Lecture Notes: A Minibinder for a Bacteroides BFN Domain-Containing Protein

The target is a BFN domain-containing protein from Bacteroides; the sequence shown may be one domain of it. The binder is a minibinder of 67 residues.

Target sequence: MERKKAEVLVIGVINIQEPSGTYALLLGELNGNRQVPVIIGPAEANPITMQLKGVETPRPTTHDLFKSCLRTFNIKVSEVLIYRVEEGIFYSYVYLKHNHDVVAIDARTSDAILLALTFHAPIYMYDDILETQCMPYDEDEELDDYSMANESEEAESVEELEMALEKAIKDENYELASVLRDKIKKQK
Starting binder sequence: DVKKVIKFLEKIAEKQKEVKGFSPNSFFALLVAFFKEIYKKAKGFSREEKQELYQKAFQLVQEAVEQ

Folding the sequences together gives this model.
Amino acid sequence: MERKKAEVLVIGVINIQEPSGTYALLLGELNGNRQVPVIIGPAEANPITMQLKGVETPRPTTHDLFKSCLRTFNIKVSEVLIYRVEEGIFYSYVYLKHNHDVVAIDARTSDAILLALTFHAPIYMYDDILETQCMPYDEDEELDDYSMANESEEAESVEELEMALEKAIKDENYELASVLRDKIKKQK
Amino acid sequence: DVKKVIKFLEKIAEKQKEVKGFSPNSFFALLVAFFKEIYKKAKGFSREEKQELYQKAFQLVQEAVEQ
């Protein structure tokens, strides 16, 4: 049985330790709710941050040059796979496609992700790595608090709704009147 | 639709800015809560739409923490 993999998206890069310049590259599951932080240094973080912001440099960077070399020979990045983690070190393959040939190249995860962003290629991670490396969360505390606060703010007093209904009828706005009538019924 | 979900997240982020004592530990907790909500509200959205939502959620939480 093959190991299951999940697609992940690059969420962003955050500085987690000032002034040392330690960063977290945050990856989020596309069709799930798990997130994985990848700890990187500033040299790895800067090109990714510039790519996410769409910032261009006056002269081509090393990554720009590599992209140009690949494009000149009609080579595309077809996908990236994060296949191993060891003591916080993530290992990745970059899959290169030329015509019908596909070759896997081992790469630093930061470089592989940058190439995926540059070529708009999907990024995958094995599910077992997602499970062991994802951020912990308490499913009962934070979402319910935010949701309940929003629900209470949406509730208007019946008196205010009745006054608005009366005005809508006087203004011959019967579509609004119907909406307000339904809203009053829900509160009773 | 993507714009409706963004508006919902913006409302939550604005209320969170009013909470006194917002700490760096609250950054990851709020971010996880936003991702859970995106997962619920954006089922069936395209890869590009989900990427937009996740990146917007990150921006909103980062702005809330930096204030």

Every structure and every binding outcome in these notes is the output of a structure prediction model; none was measured in a laboratory.

Trial 1. The swaps are tyrosine in place of Phe8, threonine in place of Ile12 and isoleucine in place of Lys36. Due to these three changes, the predicted interaction is undermined, and the starting design remains the parent. Phe8 and Ile12 sit on the binder's first helix, where they only graze the target, near its Asn150 and, for Ile12, its Tyr146 too. Lys36, on the second helix, has firmer contact with the target's Tyr137 and Leu143. The model settles on no reliable bound arrangement for the new version, so its contacts cannot be read. Losing the positive charge of Lys36 may contribute, since the target has many acidic residues just after Tyr137, but three swaps made together cannot be separated.

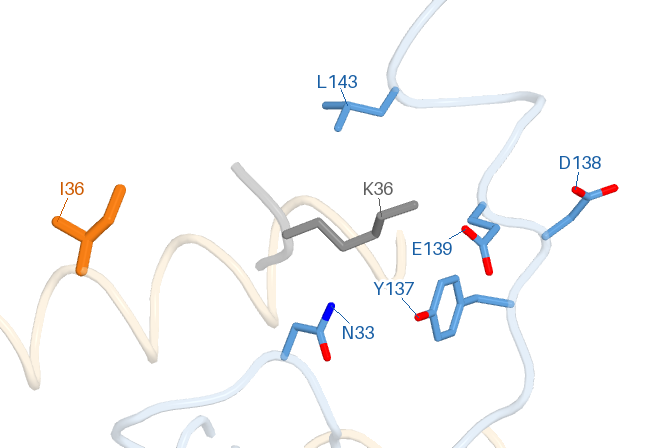
Close-up of isoleucine in place of Lys36, the variant laid onto the earlier design's pose, with the old side chain gray, the new one orange and target residues including Asn33, Tyr137 and Leu143 blue. Only one of the repeated predictions is pictured each time, with dashes for its possible hydrogen bonds; some don't hold up in repeat predictions, and the text doesn't count them.

Trial 2. The swaps are isoleucine in place of Phe35 and tryptophan in place of Tyr54. Swapped into the parent, the pair is predicted to impair binding to the target, so the parent stays as it was. Phe35, on the second helix, lies against the target's Ile11 and Gln35. Tyr54, on the third helix, rests on the target's Leu9, and its side chain hydrogen-bonds to the backbone of Glu29 and Gly32. With both swaps in place, the model again gives no dependable placement, and the fate of these contacts is unknown. Tryptophan is bulkier than tyrosine and may not fit the same space, though the trial does not show which swap does the harm.

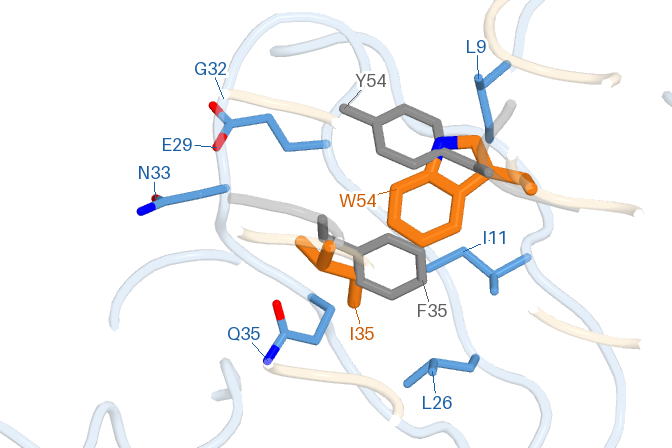
Close-up of tryptophan in place of Tyr54 and isoleucine in place of Phe35, with the target's Leu9, Ile11, Glu29, Gly32 and Gln35 among the residues drawn.

Trial 3. The swaps are histidine in place of Val32 and leucine in place of Phe35, both on the second helix. Per the model, they probably enhance recognition of the target, and by a large margin; this version becomes the parent. Val32 touches the target's Met135 and Tyr137, and His32 keeps only Tyr137. Leu35 holds the same two neighbors as Phe35 did, Ile11 and Gln35. The binder also shifts: Leu31 now reaches the target's Ile11, and Tyr54 adds Gly28 and Glu29, while Ala33 leaves Tyr146 and Tyr39 leaves Asn33. Leucine is smaller than phenylalanine but still greasy, which may let the helix settle differently without giving up its nonpolar contact. The two swaps share the credit.

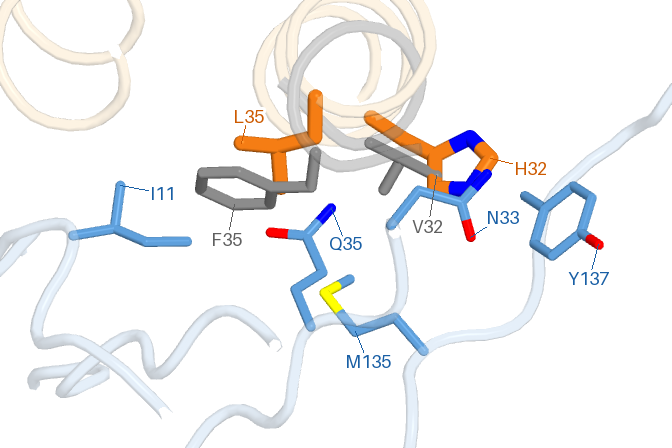
Close-up of leucine in place of Phe35 and histidine in place of Val32, with the target's Ile11, Asn33, Gln35, Met135 and Tyr137 drawn.

Trial 4. The swaps are lysine in place of Ala29, lysine in place of Ala33 and phenylalanine in place of Tyr54. With them, binding comes out stronger than for the parent in the prediction, and the new version is carried forward. Lys29 has only a glancing contact with the target's Asp140, and Lys33 loses the touch on Leu143 that Ala33 had. Phe54 gives up the tyrosine's hydrogen bonds to the backbone of Glu29 and Gly32, but it keeps Leu9, Gly28 and Glu29 and adds Ile11. Elsewhere, the backbone of Phe28 now hydrogen-bonds to Gln35, the His32 side chain bonds to the backbone of Asn33, and Lys36 meets Asn33; Phe28 loses Ile14. Two added positive charges may suit the target's nearby acidic stretch, but no single swap can be credited.

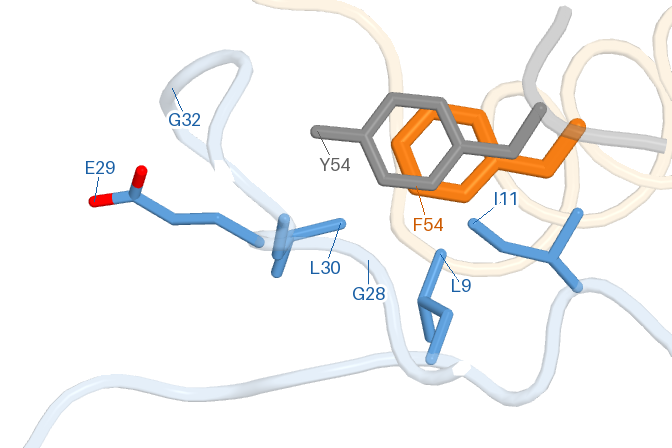
Close-up of phenylalanine in place of Tyr54, with the target's Leu9, Ile11, Gly28, Glu29, Leu30 and Gly32 drawn.

Trial 5. The swaps are proline in place of Phe28 and leucine in place of Tyr39, both on the second helix. Due to this pair, the predicted interaction is badly undermined, and the parent is kept. Phe28 covers the target's Leu26 and Met135, and its backbone hydrogen-bonds to Gln35; Pro28 retains only Met135. Leu39 still meets Asn31 and Gly32, as Tyr39 did, and adds Asn33. In the shifted pose, Leu35 and Lys36 both lose Asn33, and Phe54 loses Ile11. Proline's smaller side chain probably covers less of the greasy surface than phenylalanine's ring, but the share owed to Leu39 is not isolated.

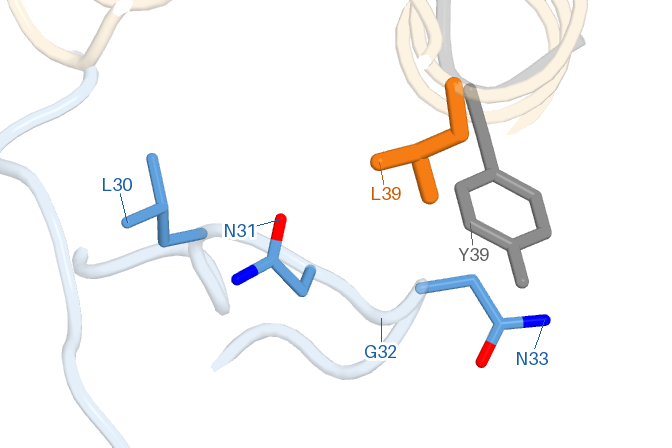
Close-up of leucine in place of Tyr39, the old binder laid onto the new pose, with the target's Leu30, Asn31, Gly32 and Asn33 drawn.

Trial 6. The swaps are asparagine in place of Ser23, valine in place of His32 and alanine in place of Glu37. Swapped into the parent, they are predicted to impair binding to the target severely, so nothing is carried forward. Ser23, in the loop before the second helix, and Glu37, on that helix, have no lasting contact with the target. His32 does: its side chain hydrogen-bonds to the backbone of Asn33 and lies against Tyr137. No trustworthy pose emerges for the variant. Valine's side chain cannot form a hydrogen bond, which may matter here, although the other two swaps remain possible contributors.

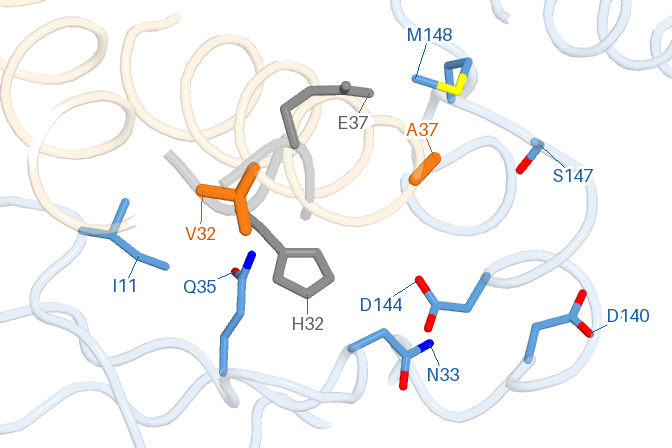
Close-up of valine in place of His32 and alanine in place of Glu37, with the target's Asn33, Gln35, Asp140, Asp144 and Met148 among the residues drawn.

Trial 7. The swaps are arginine in place of Glu37 and tyrosine in place of Phe54. Per the model, they probably leave recognition of the target intact, with no clear gain, and the parent does not change. Glu37 touches nothing on the target, whereas the Arg37 side chain hydrogen-bonds to the backbone of Asp145. Tyr54 keeps all four of Phe54's neighbors, Leu9, Ile11, Gly28 and Glu29, and adds a hydrogen bond to the backbone of Glu29. His32 also gains contact and a hydrogen bond with Glu141. These extra polar contacts may merely replace contacts with water, which would explain why they bring no predicted benefit.

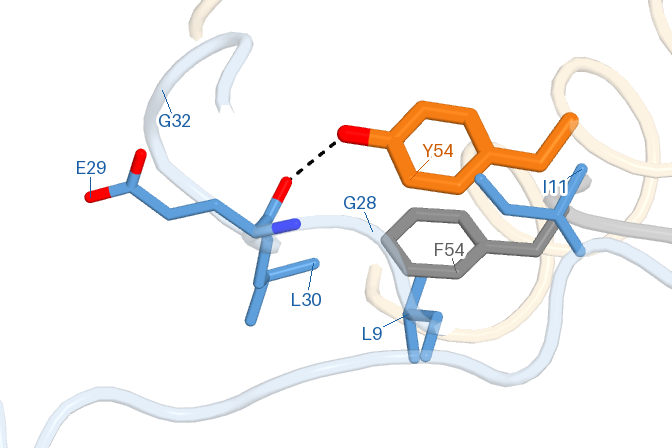
Close-up of tyrosine in place of Phe54, with the target's Leu9, Ile11, Gly28, Glu29, Leu30 and Gly32 drawn.

Trial 8. The single swap is methionine in place of Glu37. With it, binding comes out about equal to the parent's in the prediction, and the parent is retained. Glu37 has no settled partner on the target; Met37 lies against the target's Met148. One greasy contact is gained and a negative charge is removed, yet the predicted outcome hardly moves. The likely inference is that this position lies at the margin of the interface, where one more contact counts for little.

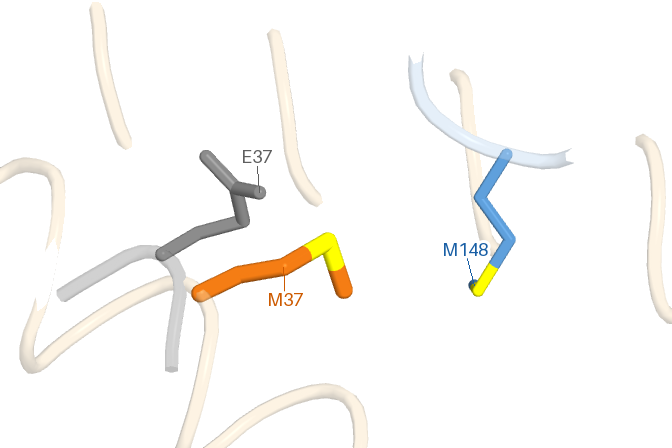
Close-up of methionine in place of Glu37, with the target's Met148 drawn.

Trial 9. The swaps are proline in place of Phe28 and tyrosine in place of Phe54. Due to this pair, the predicted interaction is undermined, and the parent stays. Pro28 keeps contact with the target's Met135 and the backbone hydrogen bond to Gln35, but loses Leu26. Tyr54 keeps Leu9, Gly28 and Glu29 and loses Ile11, while its side chain gains hydrogen bonds to the backbone of Glu29 and Leu30. Leu31 picks up Gln35. The smaller nonpolar surface of proline is a plausible weakness, as in trial 5, but again the swap has a companion.

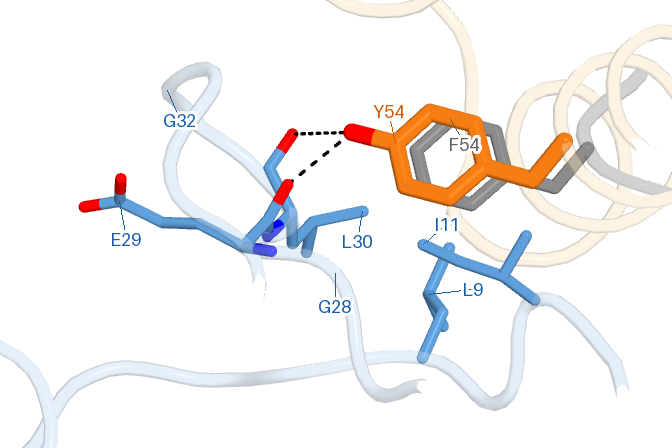
Close-up of tyrosine in place of Phe54, with the target's Leu9, Ile11, Gly28, Glu29, Leu30 and Gly32 drawn.

Trial 10. The swaps are glutamate in place of Lys36 and methionine in place of Phe58. Swapped into the parent, they are predicted to impair binding to the target by a large margin, and the parent is unchanged. Lys36, on the second helix, meets the target's Asn33. Phe58, on the third, spans Ile11, Gly12, Val13, Ile14 and Leu26. The variant yields no bound pose firm enough to interpret. Glutamate reverses the charge near an acidic part of the target, and methionine lacks phenylalanine's ring; either could hurt, and the trial cannot divide the blame.

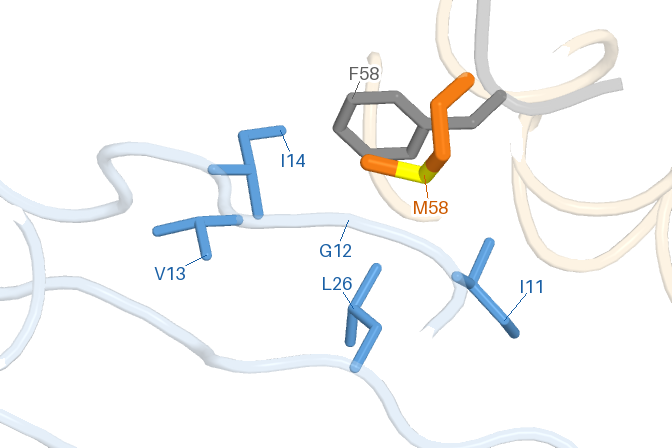
Close-up of methionine in place of Phe58, the variant laid onto the earlier design's pose, with the target's Ile11, Gly12, Val13, Ile14 and Leu26 drawn.

Trial 11. The single swap is lysine in place of Leu31, on the second helix. Per the model, it probably impairs recognition of the target, and heavily; the parent is kept. Leu31 rests on the target's Ile11, a greasy partner for a greasy side chain. With Lys31, the model no longer commits to a way of docking. Because nothing else changes, the predicted loss belongs to this swap. A charged side chain is probably a poor match for a nonpolar neighbor such as Ile11.

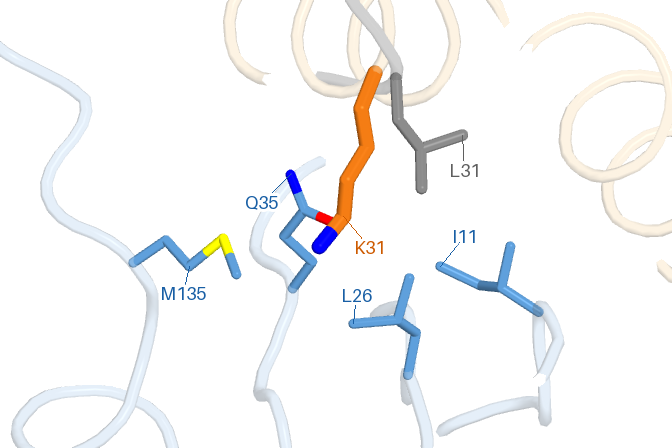
Close-up of lysine in place of Leu31, the variant laid onto the earlier design's pose, with the target's Ile11, Leu26, Gln35 and Met135 drawn.

Trial 12. The single swap is phenylalanine in place of Gln55, on the third helix. With it, binding comes out stronger than for the parent in the prediction, and this version becomes the new parent. Gln55 has only light contact with the target's Val10, Ile11 and Leu52. Phe55 lies firmly against Ile11 and Leu52, and the pose adjusts slightly around it. A large nonpolar ring probably suits these two greasy residues better than glutamine's polar side chain, and here the gain is isolated to one position.

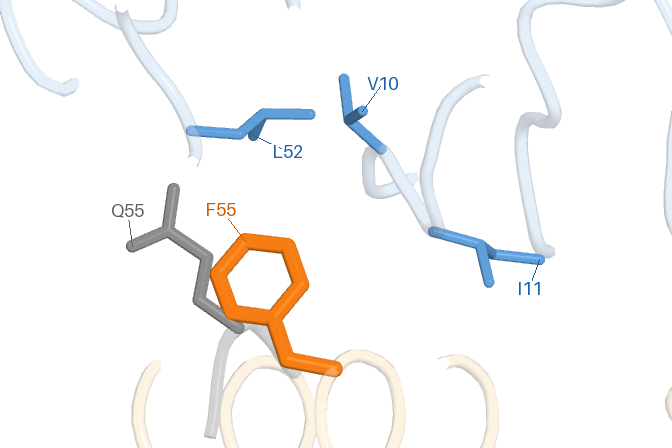
Close-up of phenylalanine in place of Gln55, with the target's Val10, Ile11 and Leu52 drawn.

Trial 13. The single swap is lysine in place of Tyr39, on the second helix. Due to this change, the predicted interaction is strongly undermined, and the parent remains. Tyr39 covers the target's Asn31 and Gly32; the Lys39 side chain instead hydrogen-bonds to the backbone of Glu29 and Gly32. The pose moves, bringing Lys33 to Met148, Glu48 to His120 and Gln51 to Val10. It costs Pro24 its contact with Ile16, Phe28 its backbone bond to Gln35, and His32 its bond to the backbone of Asn33. The new hydrogen bonds apparently do not make up for the lost aromatic surface.

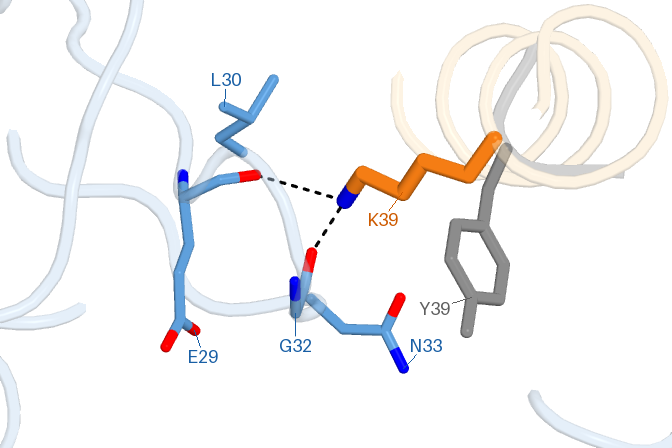
Close-up of lysine in place of Tyr39, the old binder laid onto the new pose, with the target's Glu29, Leu30, Gly32 and Asn33 drawn.

Trial 14. The swaps are tyrosine in place of Lys15, tryptophan in place of Gln16 and arginine in place of Lys33. Swapped into the parent, they are predicted to impair binding to the target, and the parent is kept. None of the three original residues has a steady partner. Tyr15, on the first helix, now meets the target's Ala149, Trp16 still finds nothing, and Arg33 just reaches Tyr146. Meanwhile Pro24 loses Ile16 and the backbone of Phe28 loses Gln35. Large aromatic side chains with so little to cover may offer no benefit, while the shift costs contacts elsewhere.

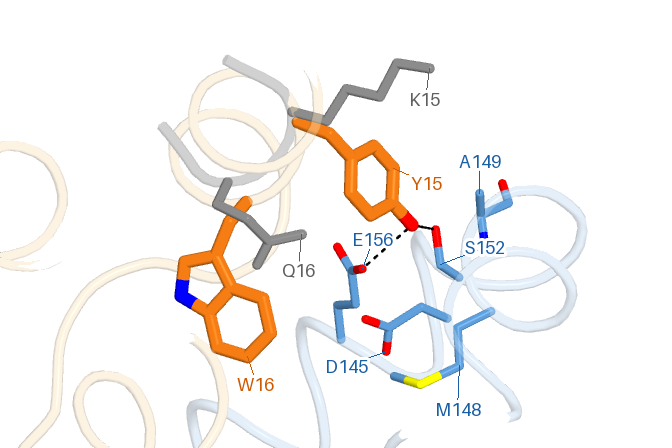
Close-up of tyrosine in place of Lys15 and tryptophan in place of Gln16, the old binder laid onto the new pose, with the target's Asp145, Met148, Ala149, Ser152 and Glu156 drawn.

Trial 15. The single swap is alanine in place of Lys7, on the first helix. Per the model, it probably impairs recognition of the target, and by a wide margin, so the parent stands. Neither Lys7 nor Ala7 has a lasting contact with the target. The pose shifts all the same: His32 gains Asn33, and the Arg47 side chain gains a hydrogen bond to the backbone of His120, while Pro24 loses Ile16. These contacts do not explain so large a predicted drop.

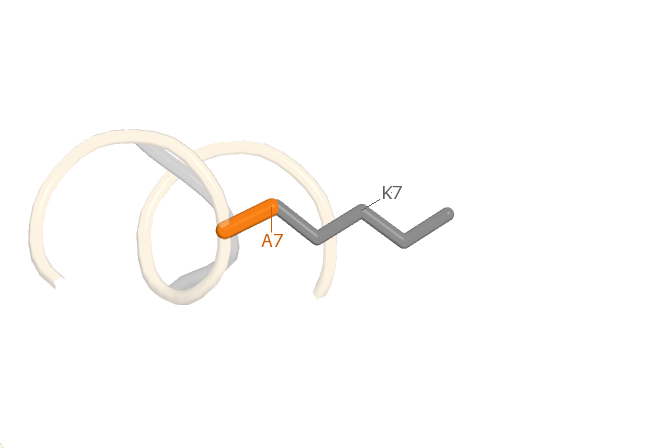
Close-up of alanine in place of Lys7, the old binder laid onto the new pose, with no target residue close enough to be drawn.

Trial 16. The single swap is leucine in place of Phe58, on the third helix. With it, binding comes out weaker than for the parent in the prediction, and the parent is retained. Phe58 touches the target's Ile11, Gly12, Val13, Ile14 and Leu26. Leu58 keeps Ile11, Gly12 and Ile14 but loses Val13 and Leu26, and Pro24 again leaves Ile16. Leucine is just as nonpolar but smaller, so it probably covers too little of this broad greasy patch.

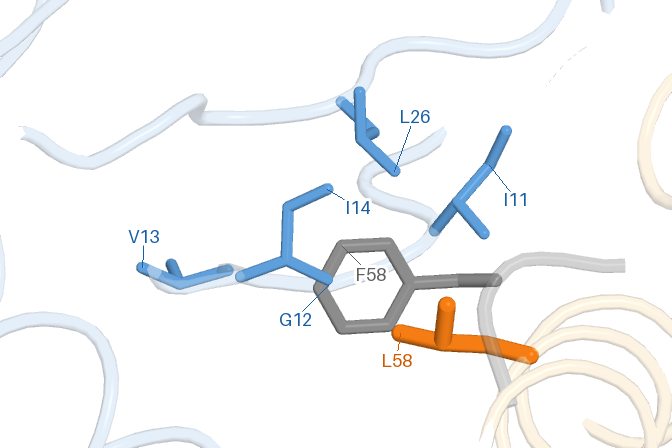
Close-up of leucine in place of Phe58, with the target's Ile11, Gly12, Val13, Ile14 and Leu26 drawn.

Trial 17. The swaps are proline in place of Phe22, histidine in place of Phe28 and leucine in place of Phe55. Due to these three changes, the predicted interaction is undermined, and the parent is not replaced. Position 22, in the loop, has no steady target contact before or after. His28 keeps Met135 but loses Ile14, Leu26 and the backbone bond to Gln35. Leu55 has only light contact with Val10, Ile11 and Leu52. Lys29 gains Glu141 and Arg47 bonds to the backbone of His120, but Pro24 loses Ile16, His32 its bond to Asn33, and Phe58 its contact with Leu26. Replacing greasy rings with a more polar or a smaller side chain may weaken the nonpolar contact, though the effects are not separated.

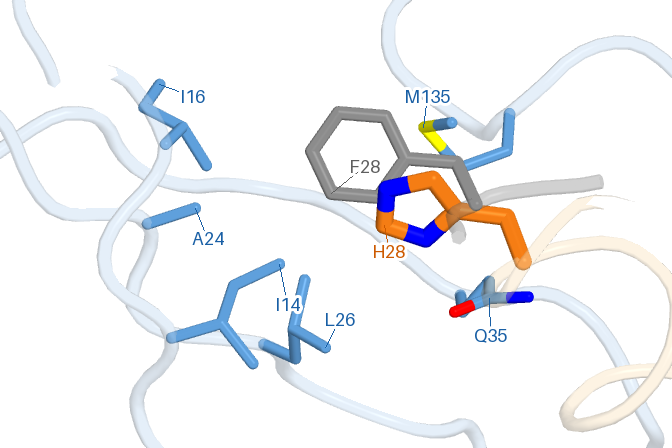
Close-up of histidine in place of Phe28, with the target's Ile14, Ile16, Ala24, Leu26, Gln35 and Met135 drawn.

The best design overall is the one from trial 12, predicted to bind far better than the start. It carries Lys29, His32, Lys33, Leu35, Phe54 and Phe55.

Final binder sequence: DVKKVIKFLEKIAEKQKEVKGFSPNSFFKLLHKFLKEIYKKAKGFSREEKQELFFKAFQLVQEAVEQ

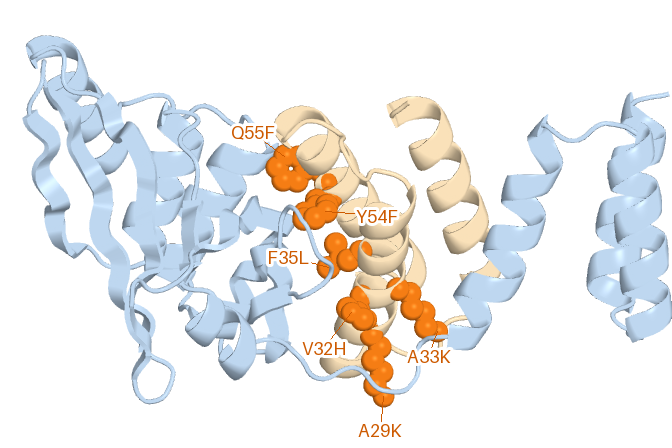
The whole final complex, with the target pale blue, the binder pale orange and the side chains that differ from the start shown as orange spheres.

What this target wants from a binder, as far as the predictions go, is a greasy core with a selective polar rim. The core faces the target's Leu9, Ile11, Ile14, Leu26 and Leu52. The predictions favor phenylalanine at 58, where leucine alone is worse, and at 55, where it improves on glutamine. They favor leucine at 31 and disfavor lysine there. Leucine at 35 belongs to a successful pair, so a ring is not essential at that position. Phenylalanine at 28 looks worth keeping, since proline and histidine appear only in losing combinations. Position 54 accepts phenylalanine or tyrosine; tryptophan was tried only in a losing pair.

Around the rim, Tyr39 covers Asn31 and Gly32, and lysine is a poor substitute. His32 bonds to the backbone of Asn33 and appears worth keeping, though its effect was never isolated. A positive charge suits position 36 better than a greasy or negative side chain, again with doubt from the accompanying swaps. In the final model, Lys29 pairs with Glu139 and Arg47 with Glu7, opposite charges that make sense together, although position 47 was never varied. Position 37 tolerates arginine or methionine without predicted gain. Avoid charge against the greasy core, smaller side chains where a ring fills the space, and the assumption that a residue away from the interface is free to change: Lys7 touches nothing, yet its loss is predicted to be costly.